# A Minibinder at the Strand Edge of a Twitching Mobility Protein

A lone phenylalanine stands out in this site, the only aromatic side chain on a surface built largely from β-strands. The target is the twitching mobility protein of a Tissierellia bacterium, possibly a single domain of it, and its partner is a 67-residue minibinder. Every structure and binding change described here is a computational prediction rather than an observation.

Target sequence: MVLQAVVSQQLIPSTVNEEMYPSFEIMMTNNAIRSHIREGKTHQIENTMLANKDEGMLLLDDSILSLYQQSLITKENALLYCSNPDVLKKKL

Starting binder: RSIRELIALLISLLRANSEDEAVREAEREGDVPEPDPELAEFFDDDVLVYAIYGPGGRTTYLIWRDQ

Structure prediction before any mutation:
């Protein structure tokens, strides 16, 4: 069996009602990702995902930013659930 | 059908069921990957989907091709 992708879903509460909205992180496997995993270079995975968005990669904080831009979640909840709040807050 | 297209389909289906997914998550615990045949049916026959249900409404899907 060969790993093809990892999809992570994080549910984030809405401010309008009690509904939850999904945010996603998508890691498509390619040769660079397989190499980073094999060598234990987990810190390089995010950089590879950023450089390869045209291959279907999606970072969690970008997905969260999109929910905020659609007015589905608050700034407070976007920062609470994101991976890199210091970076994300500069884009809100 | 490429894996990227299958992932896009999976994400679309998960958006439609986000409230139901939160309930399912509260009923499932642990970090052990479990087969998810309901989601796997949206992929080619040689694709397997496993889910890891995490705390705080986080679910991770591992998508494998049987070769």

The starting binder lays its second strand antiparallel to the target's N-terminal strand. Binder Thr59, Tyr61, Ile63 and Arg65 form backbone hydrogen bonds along the target from Gln9 to Val2, while binder Trp64 covers target Met1, Val2 and Leu3. This design is the current lead until a mutant improves on it.

## Y50V/R65Y

With Y50V/R65Y, predicted binding drops sharply, and no reliable complex emerges. Binder Tyr50, on the first strand, has no lasting target contact, but Arg65 pairs with target Val2 and leans against Gln4. A rigid ring may suit that spot less than a flexible chain, or the smaller valine may weaken the binder's fold.

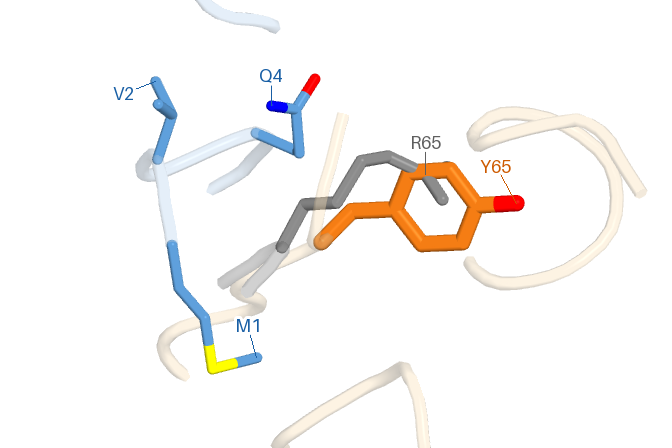
R65Y near target Met1, Val2 and Gln4, with the old side chain gray, the new one orange and target residues blue. Throughout, dashed lines are the polar contacts of just the one model drawn; the discussion ignores those that don't recur across predictions.

## R4Y/R15F/T59Y

The short version for R4Y/R15F/T59Y: much worse predicted binding, with no trustworthy placement. Neither binder arginine, both in the first helix, touches the target consistently, whereas Thr59 pairs with target Gln9. Aromatic bulk at that end of the strand could obstruct pairing, although the helix substitutions may contribute.

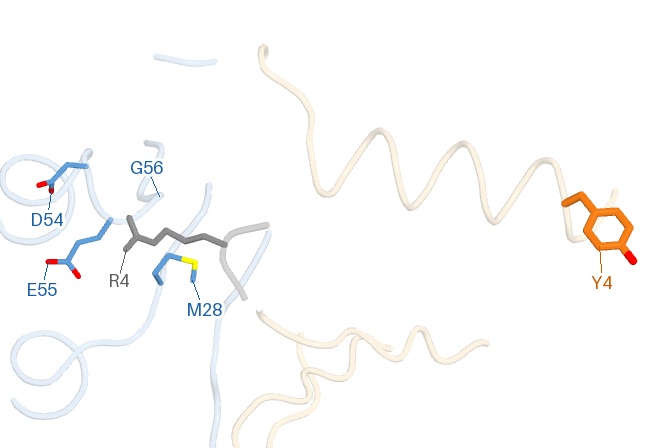
R4Y, overlaid on the earlier pose, near target Met28, Asp54 and Glu55.

## L14F/E19K/G57R/R65E

For L14F/E19K/G57R/R65E, the computed binding outlook is strongly negative, and the binder's position becomes uncertain. Binder Leu14 and Glu19 have no stable contacts to lose. Loop residue Gly57 grazes target Gln9 through Leu11, where arginine may be too large, and R65E reverses the charge beside target Gln4. These effects cannot be separated.

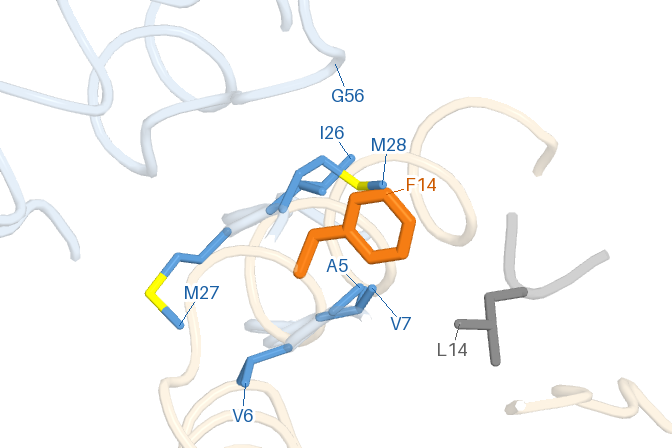
L14F, overlaid on the earlier pose, with target Val7, Ile26 and Met28.

## I7Q/T59E/T60I

Predicted affinity following I7Q/T59E/T60I decreases greatly relative to the current lead, and docking is unresolved. Binder Ile7 makes no persistent contact, so a polar glutamine might act through the helix's own packing. On the strand, Thr59 gains bulk and charge opposite target Gln9, and Thr60 loses a hydroxyl near target Ser8.

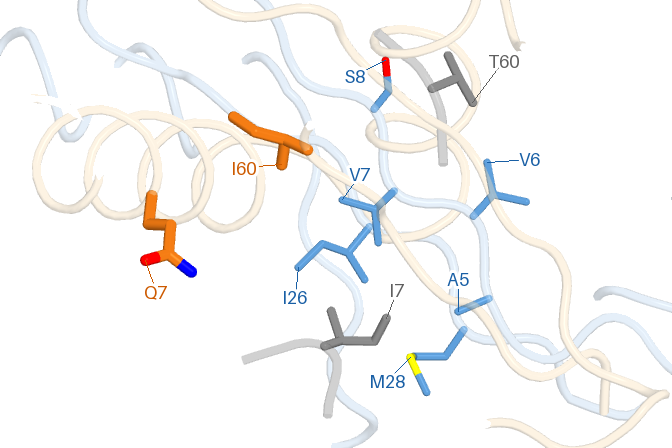
I7Q and T60I, overlaid on the earlier pose, with target Val7, Ser8, Ile26 and Met28.

## I11Y/R15I/S18P/E21A

On introducing I11Y/R15I/S18P/E21A, modelled binding falls. None of the original binder residues engages the target steadily, and of the replacements only Tyr11 does, reaching target Ile37, away from the paired strand. That contact brings no net gain, perhaps because proline, which lacks an amide hydrogen, disturbs the end of the first helix.

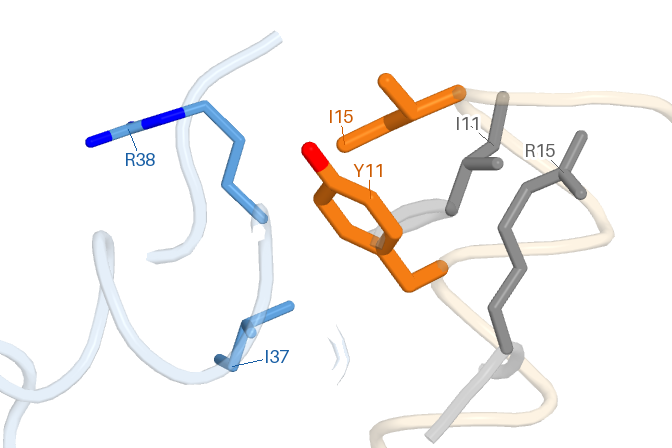
I11Y and R15I near target Ile37 and Arg38, with the old binder overlaid on the new pose.

## R4Y/Y61I/R65S

The verdict on R4Y/Y61I/R65S is far weaker predicted binding, without a dependable complex. Binder Arg4 has no regular contact, but Tyr61 pairs with and covers target Val7, and Arg65 lies along Gln4. Isoleucine and serine retain the backbone groups for pairing, so lost side-chain support is a plausible cause.

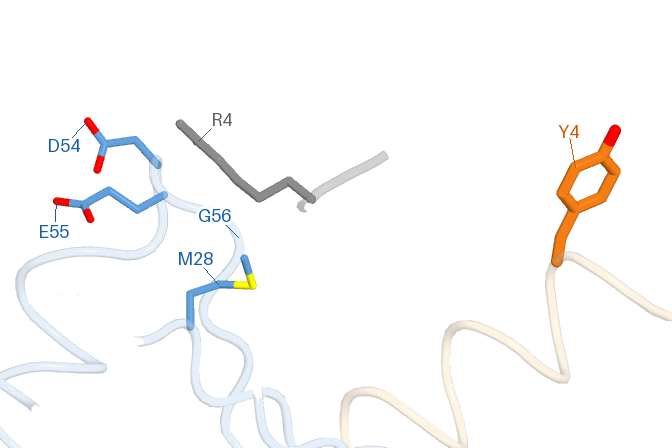
R4Y, overlaid on the earlier pose, beside target Asp54, Glu55 and Gly56.

## R15M/E21S

The predicted binding outlook for R15M/E21S is negative. Both binder positions acquire contacts they previously lacked: Met15 meets target Phe24, and Ser21, in the second helix, meets Leu11. Binder Ile7 and Leu10 also reach target Met28 and Val7, respectively. Methionine against an aromatic ring is ordinarily favorable, and these contacts do not explain the decline.

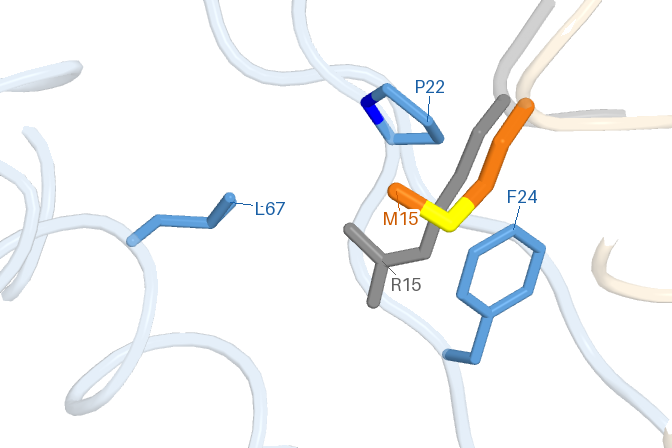
R15M with target Pro22, Phe24 and Leu67.

## Y61I/R65S

Following Y61I/R65S, computed affinity decreases steeply, again with no settled binding mode. This pair is therefore sufficient for the loss seen when R4Y accompanies it. The binder gives up a ring over target Val7 and a long chain beside Gln4, though which matters more is unknown.

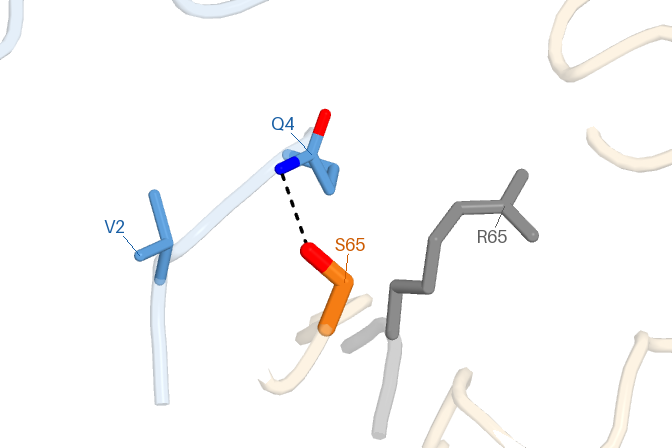
R65S beside target Val2 and Gln4.

## E19N/L62S/W64L

With E19N/L62S/W64L, predicted binding rises, and the mutant becomes the current lead. Binder Glu19 has no steady partner, but the neutral Asn19 rests against target Glu19 and hydrogen-bonds to the Met20 backbone. Removing repulsion between the glutamates may allow this approach. Binder Leu64 covers target Met1 through Leu3 as tryptophan does, while Ser62 only brushes the Val6 that leucine contacts.

The first helix also engages, with binder Ile3, Ile7 and Leu10 meeting target Ala5, Met28 and Val7, respectively. Binder Arg58 loses its hydrogen bond to target Gln10, and Ile63 its side-chain contact with Ala5. The gain belongs to the combination.

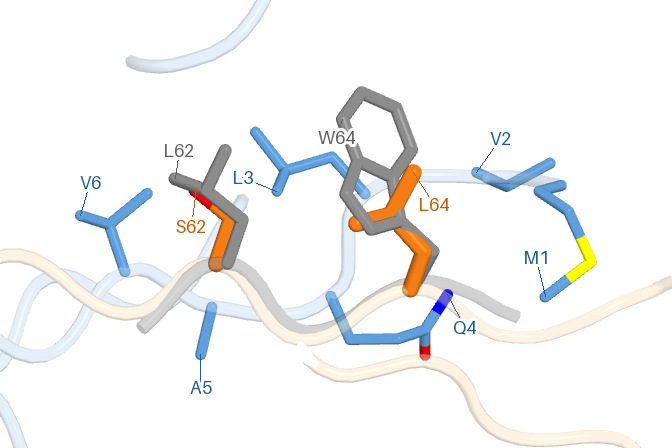
W64L and L62S along target Met1 through Val6.

## L14M/Q67E

In short, L14M/Q67E is predicted to bind worse. Binder Leu14 now sits against target Phe24; methionine preserves this and extends to Gln9. At the binder's C-terminus, glutamate retains the glutamine's contact with target Val2, and Asp66 gains a hydrogen bond to the Met1 backbone. The contacts leave the loss unexplained, although added flexibility or charge could carry a cost.

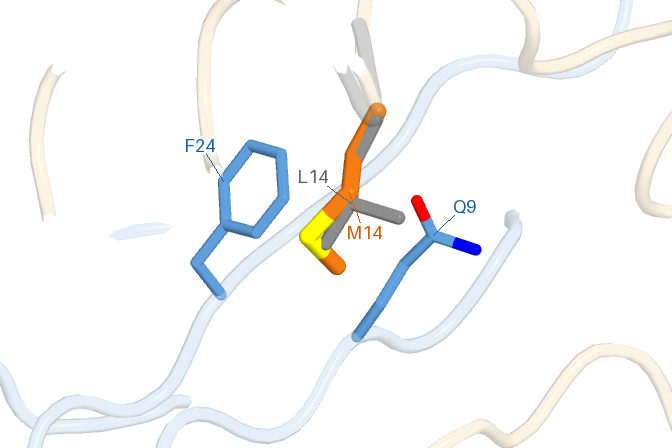
L14M with target Gln9 and Phe24.

## L48I/I63G/Q67W

The modelled binding outlook for L48I/I63G/Q67W is very poor, with no credible docking. Binder Leu48 contacts target Met1, Ile63 pairs with Gln4 and Ala5, and Gln67 lies against Val2. Replacing a strand-favoring isoleucine with glycine may loosen the pairing, though the reshaped side chains at the target's N-terminus could also interfere.

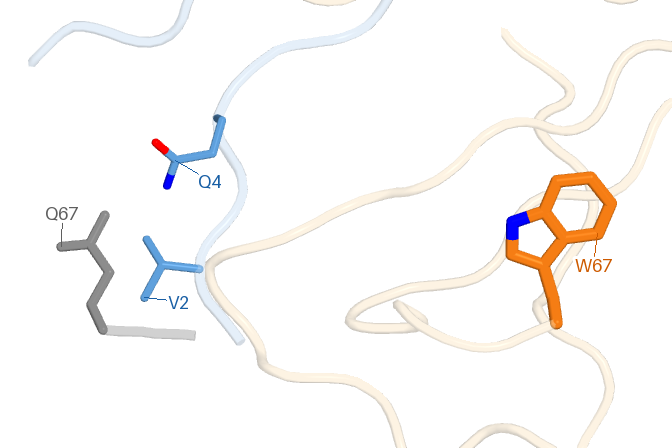
Q67W, overlaid on the earlier pose, near target Val2 and Gln4.

## I3M/L64F

Predicted affinity is roughly maintained after I3M/L64F, and the current lead is retained. Binder Phe64 covers target Met1 through Leu3 just as leucine does, suggesting that this patch accepts different hydrophobic shapes. Binder Met3 keeps the isoleucine's contacts with target Gln4 and Met28 but not Ala5, and Thr60 loses a hydrogen bond to target Ser8.

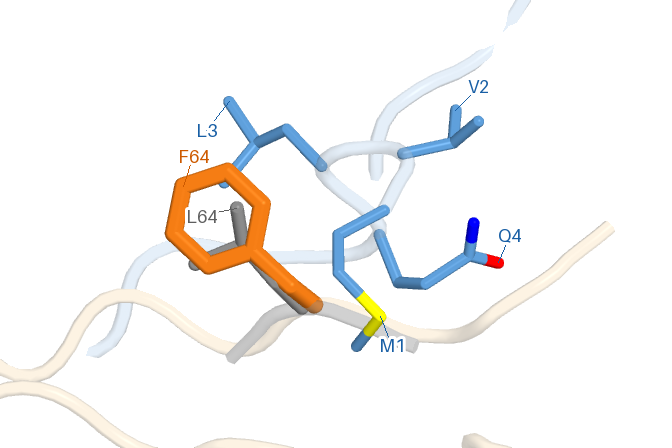
L64F against target Met1, Val2, Leu3 and Gln4.

## L14V/A22S/L64I

With L14V/A22S/L64I, modelled binding drops heavily. Binder Val14 stays against target Phe24 and adds Gln9 and Pro22, but Ser22 loses the alanine's faint contact with Leu11 and Met20. Binder Ile64 misses target Val2, which leucine, phenylalanine and tryptophan all reach, perhaps because it branches so near the backbone.

Binder Ile3 and Ile7 also lose target Ala5, and Ile11 loses Ile26, despite gains at target Val7 and Gln9 from helix and strand. The interface appears to be rearranged unfavorably.

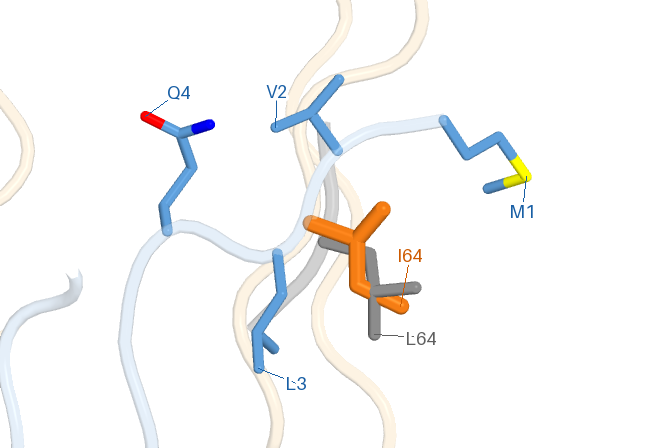
L64I against target Met1, Val2, Leu3 and Gln4.

## I7V/S18A

The summary for I7V/S18A is better predicted binding, and it becomes the current lead. Binder Val7 keeps the isoleucine's contacts with target Ile26 and Met28 while releasing Ala5, which binder Ile3 also loses. Binder Ala18 remains against target Pro22 but gives up the serine's hydrogen bond to the Met20 backbone. Binder Arg4 newly reaches target Met28, and Ile63 reaches Gln4.

A smaller side chain may seat the helix more comfortably, and alanine favors helical structure, but neither substitution is isolated.

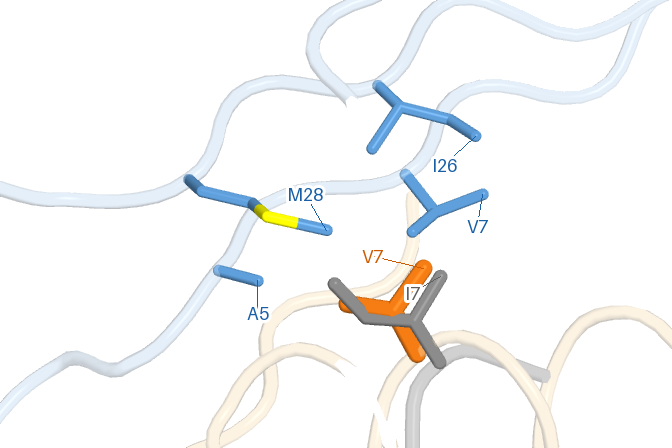
I7V with target Ala5, Val7, Ile26 and Met28.

## V7L/A18L/G56A/R65Y

For V7L/A18L/G56A/R65Y, computed binding prospects are strongly negative, and the model cannot place the binder reliably. The leucines add bulk where binder Val7 meets target Ile26 and Met28 and where Ala18 meets Pro22. Alanine restricts binder Gly56, whose backbone bonds to target Gln10, and tyrosine replaces an Arg65 that now hydrogen-bonds to Gln4. Any of these could disrupt the fit.

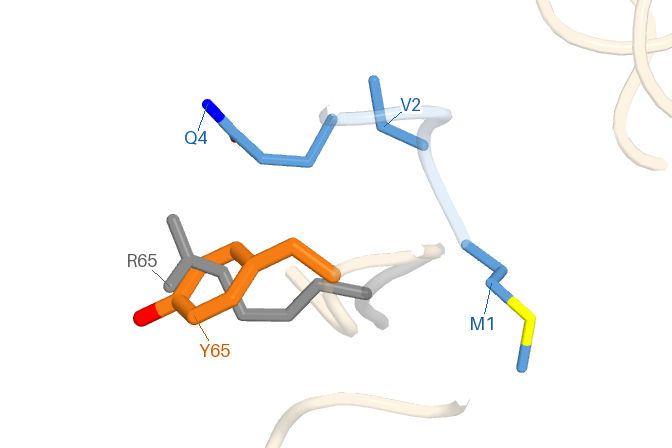
R65Y near target Met1, Val2 and Gln4.

## I3P/I11V/T59G/D66R

Relative to the current lead, predicted affinity increases following I3P/I11V/T59G/D66R, and this mutant takes its place. Binder Pro3, near the helix start where proline is well tolerated, keeps target Gln4 but releases Met28, which binder Arg4 also loses. Binder Val11 keeps target Phe24 but releases Ile26, and Val7 gains the target's Val7. Binder Arg66 contacts target Met1 as aspartate does.

Binder Gly59 preserves the pairing with target Gln9, and the adjoining loop rearranges. Binder Gly57 trades its backbone bond with target Leu11 for Gln9, while Arg58 takes over from Gly56 in bonding to Gln10. Smaller side chains may ease these adjustments, but the individual contributions are unknown.

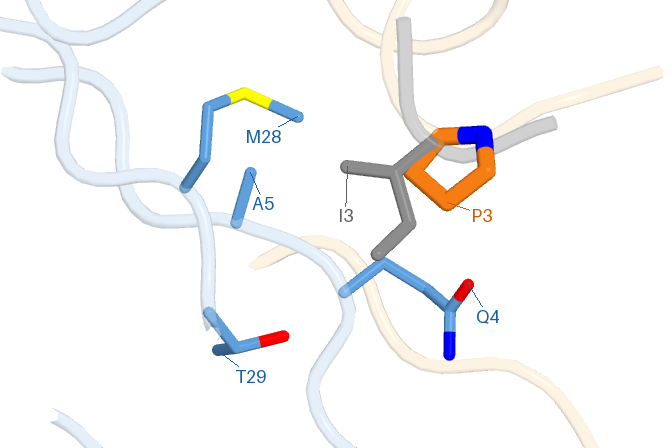
I3P with target Gln4, Ala5, Met28 and Thr29.

## L10M/L14M/G57T

On introducing L10M/L14M/G57T, predicted binding falls sharply. Binder Met10 retains the leucine's contact with target Val7, and Met14 adds Val7 and Gln9 to Phe24. Binder Thr57 exchanges the glycine's bond to target Gln9 for hydrogen bonds with Gln10 and Leu11. These richer contacts do not account for the result; loop strain or the flexibility of the methionines might.

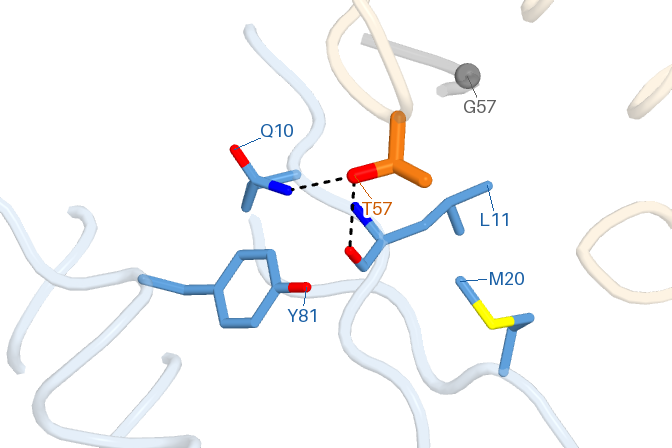
G57T with target Gln10, Leu11, Met20 and Tyr81.

## R4S/G56P/G59L/Y61E

Put briefly, R4S/G56P/G59L/Y61E is expected to bind far worse, and its orientation is undetermined. Serine is probably too short to reproduce binder Arg4's hydrogen bond to the target Asp54 backbone and its contact with Glu55. Proline stiffens the binder loop near target Leu11, leucine adds bulk opposite Gln9, and glutamate brings charge beside the nonpolar Val7. Each is a possible liability.

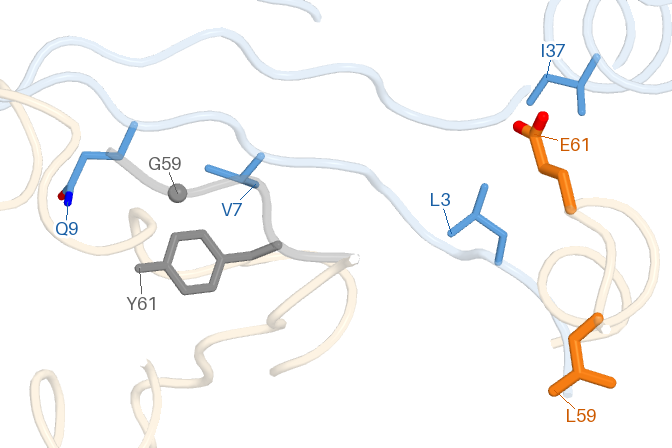
G59L and Y61E, overlaid on the earlier pose, with target Leu3, Val7, Gln9 and Ile37.

## The final design

The best design carries I3P/I7V/I11V/S18A/E19N/T59G/L62S/W64L/D66R. It is predicted to bind far better than the starting binder, with a confidently modelled interface.

Final binder: RSPRELVALLVSLLRANANDEAVREAEREGDVPEPDPELAEFFDDDVLVYAIYGPGGRGTYSILRRQ

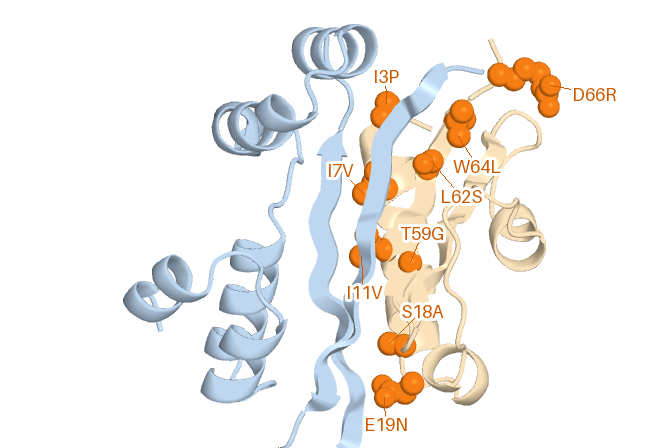
The final complex, with the target pale blue, the binder pale orange and side chains that differ from the start shown as orange spheres.

## What the target wants

The predictions favor a binder strand paired with target Val2 through Gln9, using positions 59, 61, 63 and 65. They favor glycine at 59, with Tyr61, Ile63 and Arg65 retained, and leucine or phenylalanine at 64 to cover the target's N-terminus. Binder Arg58 and Thr60 add hydrogen bonds to target Gln10 and Ser8.

Across target Val7, Phe24, Ile26 and Met28, they favor modest aliphatic side chains from the binder's first helix: valine at 7 and 11, leucine at 10 and 14. At the margins, binder Ala18 suits target Pro22, a neutral Asn19 suits the target's Glu19 and Met20 backbone, and a long Arg4 reaches Asp54 and Glu55.

The predictions disfavor larger side chains at binder position 59, isoleucine at 64, and replacement of Leu14, Gly56, Gly57, Tyr61 or Arg65. Because the substitutions come in groups, these cautions are inferences from recurring patterns or single combinations. Extra contacts alone are a poor guide, since several mutants gain them while losing predicted affinity.